# A helical minibinder against a TonB family protein

The starting design is a 63-residue minibinder that rests its second and third helices against a TonB family C-terminal domain-containing protein from Flavobacteriales. Every structure and binding effect described here is a computational prediction, with no measurement behind it.

Target sequence: MKNSILTIFIVCISGISFAQNKIEKCNTVAQEKQKSCKDHLIADLISDYAEYPEHALNNSHEGTVYVRFTTNANSDLQNVRILGKSDAELADAAKSAIEKFSHSDAKSLLAQNEVYRIPVRFEAQ

Starting design: MEEVLRELRQAIERYKAEARRAGEKPSAIEMWKIYKAIARKRELDYAERREAFEEMLRLIKQQ

Structure prediction before any mutation:
């Protein structure tokens, strides 16, 4: 019994550490590629918070919604907006994904005082 | 990938059977959640996630 409880605790902690390790590995690529490397991983993470609209799933409707936001000194997300034209149901789902992410511990993986332009994908990427 | 797709099919078909037994129509969102959980657990790369996603779509359309 106690060993099972400890195992569960360890597994929960390693999830965030794993994401941190992947993002830090981006520091080993060429400097001009480091931001795109990190942004790609952040986009994957944020897309995991997106809930695919049922109507879109039933109709095999796919798309990518580009979201812009900024971060402050505490990595809080601000000034969230959808870039360009997108399907309203996918745009709403993308906004919800950003909101869920902004209230999660994973937001600590964002750089402070930065501008992000993140594709939220409603398709296997 | 054969093992991943087998796991996905089994999980989705099990869910479908459970939903029908409860008198409910299987939900596409629940099948998508199953796909997402497997993709995360197996740490699928882009091409692998694409293949699993397409299989999920096929299973959603299958009654």
């Amino acid at each position: 019994m106690k060993n099972s409880i400890l195992t569960i605790f360890i597994v929960c902690i390693s999830g965030i550490s794993f994401a941190q390790n992947k993002i830090e590995k981006c520091n080993t690529v060429a400097q001009e590629k480091q931001k795109s490397c990190k942004d790609h991983l952040i986009a994957d993470l944020i897309s995991d918070y997106a809930e695919y609209p049922e109507h879109a799933l039933n109709n095999s409707h796919e798309g990518t919604v580009y979201v812009r936001f900024t971060t402050n000194a505490n990595s809080d997300l601000q000034n969230v907006r959808i870039l360009g034209k997108s399907d309203a149901e996918l745009a709403d789902a993308a906004k919800s994904a950003i909101e869920k992410f902004s209230h999660s511990d994973a937001k600590s993986l964002l750089a402070q005082n930065e501008v992000y332009r993140i594709p939220v994908r409603f398709e296997a990427q | 990938m054969e093992e991943v797709l087998r796991e996905l099919r089994q999980a989705i078909e099990r869910y479908k059977a459970e939903a029908r037994r409860a008198g409910e129509k299987p939900s596409a969102i629940e099948m998508w959640k199953i796909y997402k959980a497997i993709a995360r657990k197996r740490e699928l790369d882009y091409a692998e996630r694409r293949e699993a996603f397409e299989e999920m779509l096929r299973l959603i359309k299958q009654q």

On binder helix 2, Ala28, Ile29 and Trp32 cover a patch formed by target Glu51, Tyr52, Glu54 and Leu57. On helix 3, Phe53 lies against target Tyr52, Glu62, Glu123 and Ala124, while Arg50 forms a salt bridge with target Glu62. Throughout, residues belong to the binder unless marked as the target's.

## Contacts along the helices

Does p.Leu5Tyr with p.Ile29Val strengthen or weaken the complex? Leu5, on helix 1, makes no lasting target contact, while Ile29 rests on target Glu51 and Glu54.

The pair greatly strengthens the predicted complex and is carried forward in the running best. Tyr5 stays out of the interface, and Val29 keeps both contacts while adding a backbone hydrogen bond to target Glu54. The shorter side chain may let the helix settle closer, though either substitution could contribute.

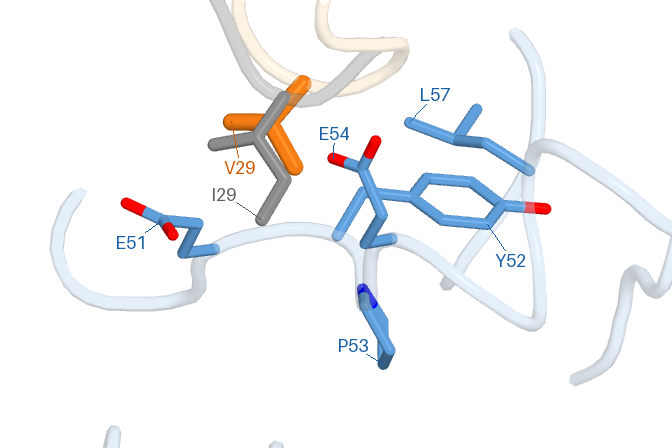
The p.Ile29Val site, with the old side chain gray, the new one orange, and target residues including Glu51 and Glu54 blue. Each close-up shows one of several predicted models, with close polar atoms joined by dashes; the discussion ignores those that don't recur across predictions.

Is a variant with p.Tyr35Ile and p.Lys61Arg better, worse or tied? Tyr35 hydrogen-bonds to the backbone of target Ala124, and Lys61 grazes target Asn58 and Ser60.

It is predicted to be far worse than the running best, with no reliable placement on the target. Isoleucine cannot supply tyrosine's hydrogen bond, which may be part of the cost.

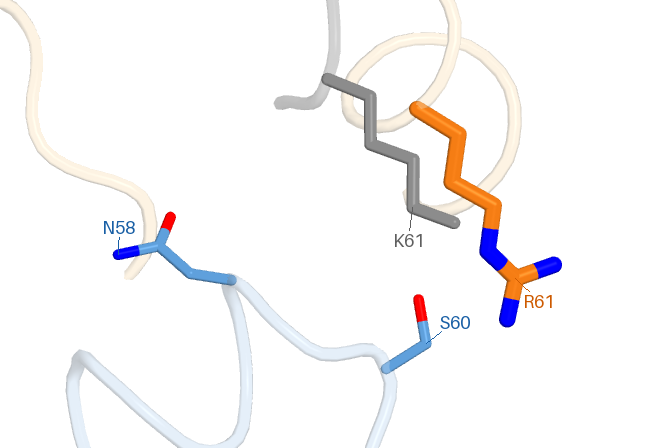
The p.Lys61Arg substitution, overlaid on the earlier pose near target Asn58 and Ser60.

Do p.Ala28Lys and p.Ile60Phe damage the interface? Both original residues touch target Leu57, and Ala28 also makes a backbone hydrogen bond to target Glu54.

Yes, predicted binding suffers badly, and the binder's position becomes uncertain. Two larger side chains may crowd target Leu57.

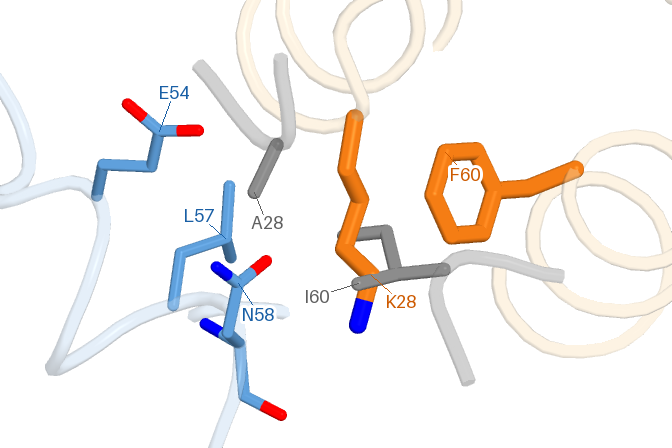
The p.Ala28Lys and p.Ile60Phe sites beside target Glu54, Leu57 and Asn58.

Does p.Trp32Met with p.Lys33His improve binding? Trp32 spans target Glu51, Tyr52 and Leu57, whereas Lys33 only brushes target Glu51.

No, modelled binding is much worse. His33 hydrogen-bonds to target Glu51, but Met32 retains only target Leu57. The new bond probably cannot repay the loss of tryptophan's broad ring.

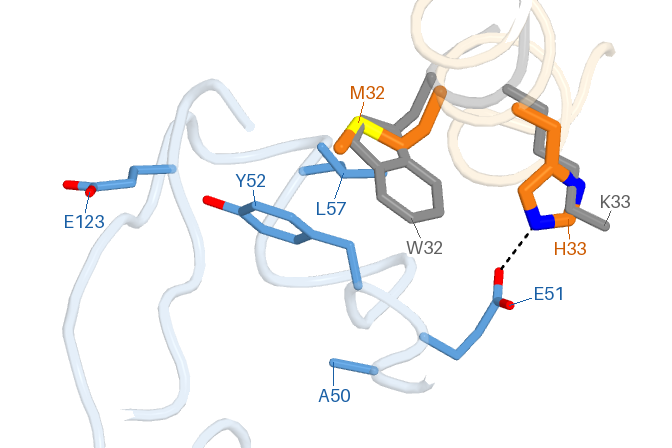
The p.Trp32Met and p.Lys33His sites facing target Glu51, Tyr52 and Leu57.

Do p.Val29Phe and p.Tyr35Phe raise binding? Val29 sits against target Glu51 and Glu54, and Tyr35 bonds to the backbone of target Ala124.

They don't; predicted binding falls sharply. Phe29 keeps the backbone bond to target Glu54 but stops packing against it, and Phe35 has no stable contact. Both the added bulk and the missing hydroxyl are plausible causes.

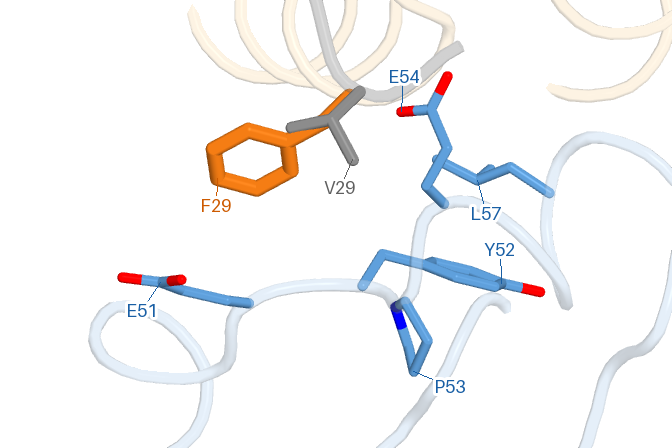
The p.Val29Phe site near target Glu51 and Glu54.

Does p.Ser27Met with p.Phe53Val make the complex stronger or weaker? Ser27, in a loop, hydrogen-bonds to target Glu54, and Phe53 nestles among target Tyr52, Glu62, Glu123 and Ala124.

The predicted complex is far weaker and lacks a dependable pose. Valine is probably too small to cover the ring's footprint, although the loop change may matter too.

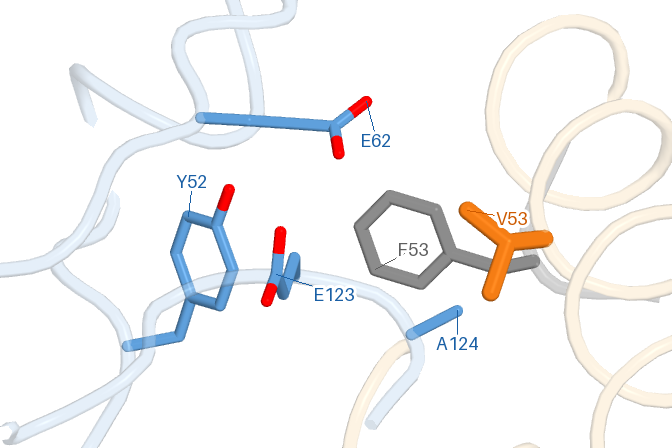
The p.Phe53Val substitution, overlaid on the earlier pose among target Tyr52, Glu62, Glu123 and Ala124.

## Around target Glu54, Leu57 and Ser60

Does p.Val29Met with p.Arg49Ser rate as better, worse or a tie? Val29 contacts target Glu51 and Glu54, while Arg49 just reaches target Ala124 and Gln125.

The prediction is worse. Met29 loses packing against target Glu54, and Ser49 remains marginal. Elsewhere, Lys36 picks up target Gln125 as binder Leu57 leaves target Ser60. Flexible methionine may fit less snugly than compact valine.

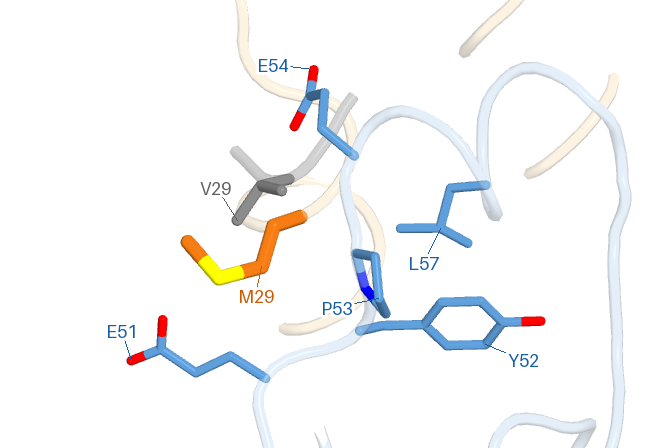
The p.Val29Met site beside target Glu51 and Glu54.

Would p.Ala28Leu and p.Val29Asp harm the interface? Both original residues make backbone bonds to target Glu54, with Ala28 also touching target Leu57 and Val29 target Glu51.

Yes, binding is expected to suffer greatly, and no trustworthy pose emerges. Aspartate may be repelled by the target's glutamates, and leucine may not fit in alanine's space.

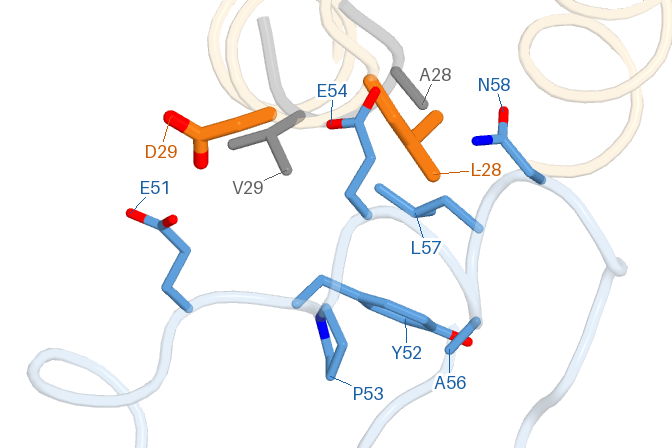
The p.Ala28Leu and p.Val29Asp substitutions, overlaid on the earlier pose near target Glu51, Glu54 and Leu57.

Is binding improved by p.Ala28Tyr and p.Trp32Ile? Ala28 and Trp32 both lean on target Leu57, and the tryptophan extends to target Glu51 and Tyr52.

No, computed binding is far worse, leaving the new contacts uncertain. The pair plausibly adds bulk where room is scarce and removes it where coverage is useful.

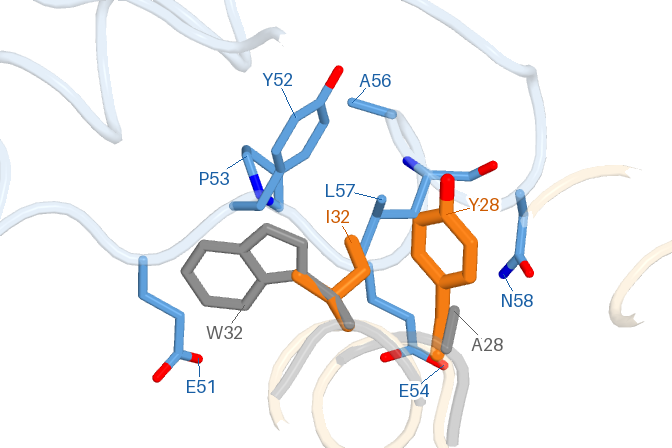
The p.Ala28Tyr and p.Trp32Ile substitutions, overlaid on the earlier pose near target Glu51, Tyr52 and Leu57.

Does p.Val29Trp with p.Leu57Thr increase binding? Val29 lies on target Glu51 and Glu54, and binder Leu57 on target Ser60.

It doesn't; predicted binding drops steeply. Trp29 packs against target Glu51 and Tyr52 without the backbone bond to target Glu54, and Thr57 hardly reaches target Ser60. Trp32 also loses target Glu51, suggesting that the two rings compete for one surface.

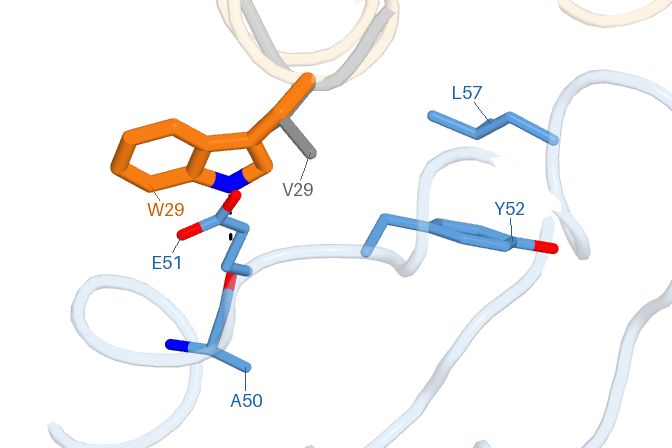
The p.Val29Trp site near target Glu51 and Tyr52, with the old binder overlaid on the new pose.

Do p.Pro26Arg and p.Leu57Thr strengthen or weaken the complex? Pro26, in the loop, skims target Glu54, while binder Leu57 meets target Ser60.

They weaken the modelled complex. Arg26 still only skims target Glu54, and Thr57 holds no steady contact. Threonine may be too short, and removing proline may loosen the loop.

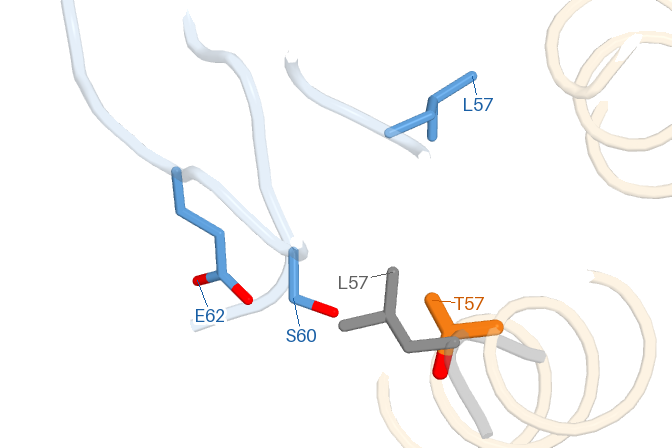
The binder's p.Leu57Thr site opposite target Leu57, Ser60 and Glu62.

Better, worse or tied: where does p.Leu57Phe with p.Ile60Tyr fall? Binder Leu57 touches target Ser60, and Ile60 touches target Leu57.

It is far worse in the prediction, with no settled binding arrangement. Two aromatic rings may be too bulky for this stretch of helix 3.

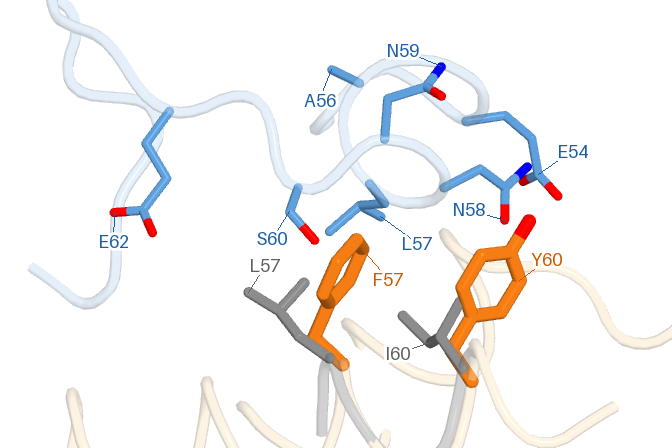
The p.Leu57Phe and p.Ile60Tyr substitutions, overlaid on the earlier pose near target Leu57 and Ser60.

## The target's C-terminus and acidic patch

Is the interface damaged by p.Tyr35Met and p.Leu57Val? Tyr35 bonds to the backbone of target Ala124, and binder Leu57 rests against target Ser60.

Yes, predicted binding suffers severely, and the binder cannot be placed with confidence. Losing the hydroxyl and shortening the leucine may remove two separate supports.

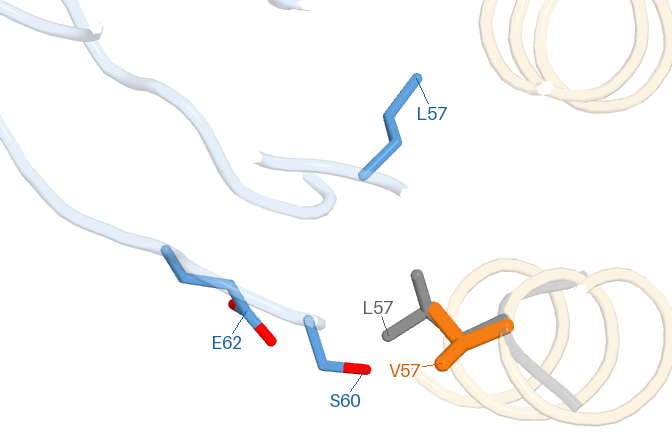
The binder's p.Leu57Val substitution, overlaid on the earlier pose near target Ser60 and Glu62.

Do p.Arg49Lys and p.Ile60Leu improve binding? Arg49 lightly touches target Ala124 and Gln125, and Ile60 packs against target Leu57.

No, they make predicted binding much worse. Lys49 packs against target Gln125 and hydrogen-bonds to its backbone, Leu60 keeps its partner, and binder Leu57 loses target Ser60. These contacts do not explain so large a decline.

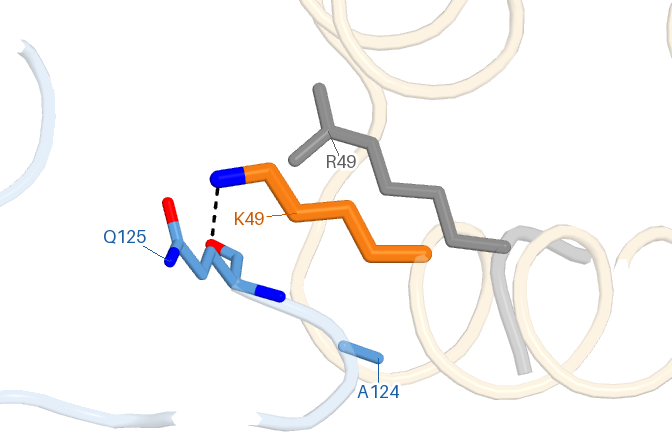
The p.Arg49Lys site beside target Ala124 and Gln125.

Does p.Ser27His with p.Tyr46Glu raise binding? Ser27 hydrogen-bonds to target Glu54, and Tyr46 lies against target Gln125.

It does, according to the prediction, and this variant becomes the running best. His27 only grazes target Glu54, while Glu46 keeps the contact with target Gln125. Val29 stops packing against target Glu54, but Lys33 gains a salt bridge with target Glu51. A small shift favoring that charge pair may explain the gain, which cannot be assigned to either substitution alone.

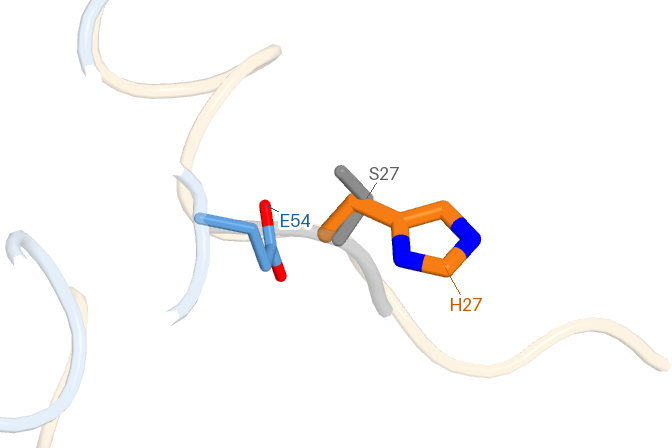
The p.Ser27His site next to target Glu54.

Do p.Ala28Ser and p.Val29Gly tighten or loosen the complex? Ala28 packs against target Leu57 and Val29 against target Glu51, both with backbone bonds to target Glu54.

They greatly weaken predicted binding. Ser28 adds a hydrogen bond to target Asn58, but Gly29 gives up valine's contacts and merely brushes target Leu57. Trp32 gains target Ala50 and Lys36 bonds to the backbone of target Ser47, while Lys61 loses a bond to target Ser60. Glycine probably costs both packing and helix stability.

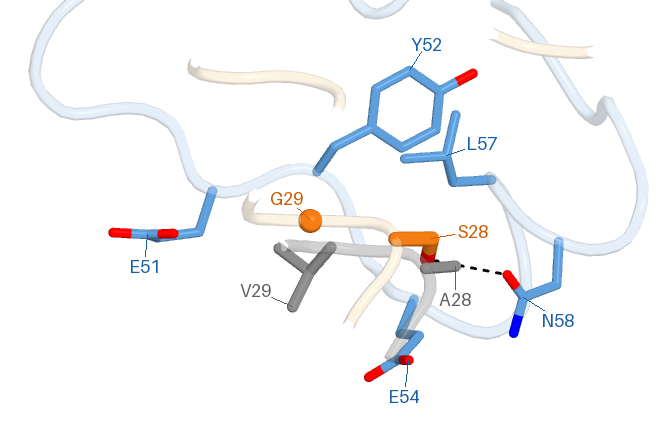
The p.Ala28Ser and p.Val29Gly sites near target Glu51, Glu54, Leu57 and Asn58.

Is p.Val29His with p.Trp32Tyr better, worse or level? Both original residues touch target Glu51, and Trp32 also covers target Tyr52 and Leu57.

It is predicted to be far worse. His29 preserves valine's contacts, but target Glu51 loses both its packing with position 32 and its salt bridge with Lys33. A new bridge from Lys36 to target Asp48 apparently does not compensate.

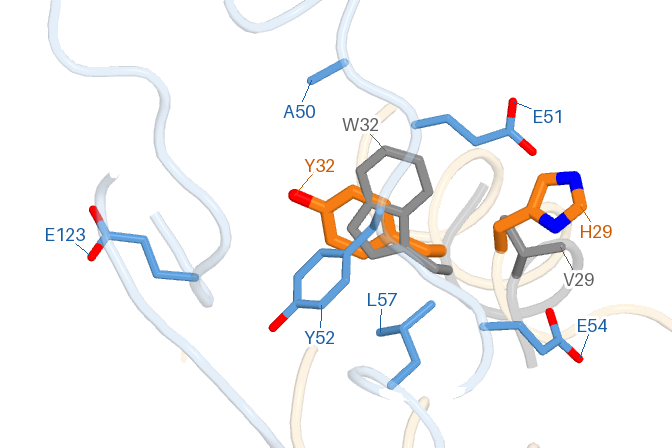
The p.Val29His and p.Trp32Tyr sites facing target Glu51, Tyr52 and Leu57.

## The whole interface

The best design overall carries p.Leu5Tyr, p.Ser27His, p.Ile29Val and p.Tyr46Glu. Its interface is confidently modelled, and it is predicted to bind far better than the start.

Final design: MEEVYRELRQAIERYKAEARRAGEKPHAVEMWKIYKAIARKRELDEAERREAFEEMLRLIKQQ

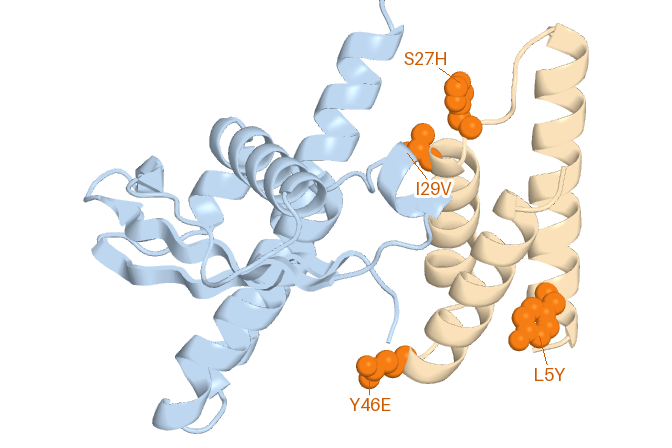
The final complex, with the target pale blue, the binder pale orange, and side chains that differ from the start as orange spheres.

Because substitutions come in pairs, the preferences at individual positions are inferences. The predictions favor broad aromatic side chains at Trp32 and Phe53, both against target Tyr52. Nearby they favor small Ala28 and compact Val29, with backbone bonds to target Glu54, and they favor keeping the hydroxyl-bearing Tyr35. Aliphatic Leu57 and Ile60 on the binder suit target Ser60 and target Leu57, respectively.

Around this core, the favored design meets an acidic surface with positive charges: Lys33 pairs with target Glu51, Arg40 with target Asp48 and Arg50 with target Glu62. Lys61 adds a hydrogen bond to target Ser60. The predictions argue against bulk at position 28, against glycine, aspartate or large residues at 29, against smaller side chains at 32 and 53, and against shortening 57 or placing rings at 57 and 60.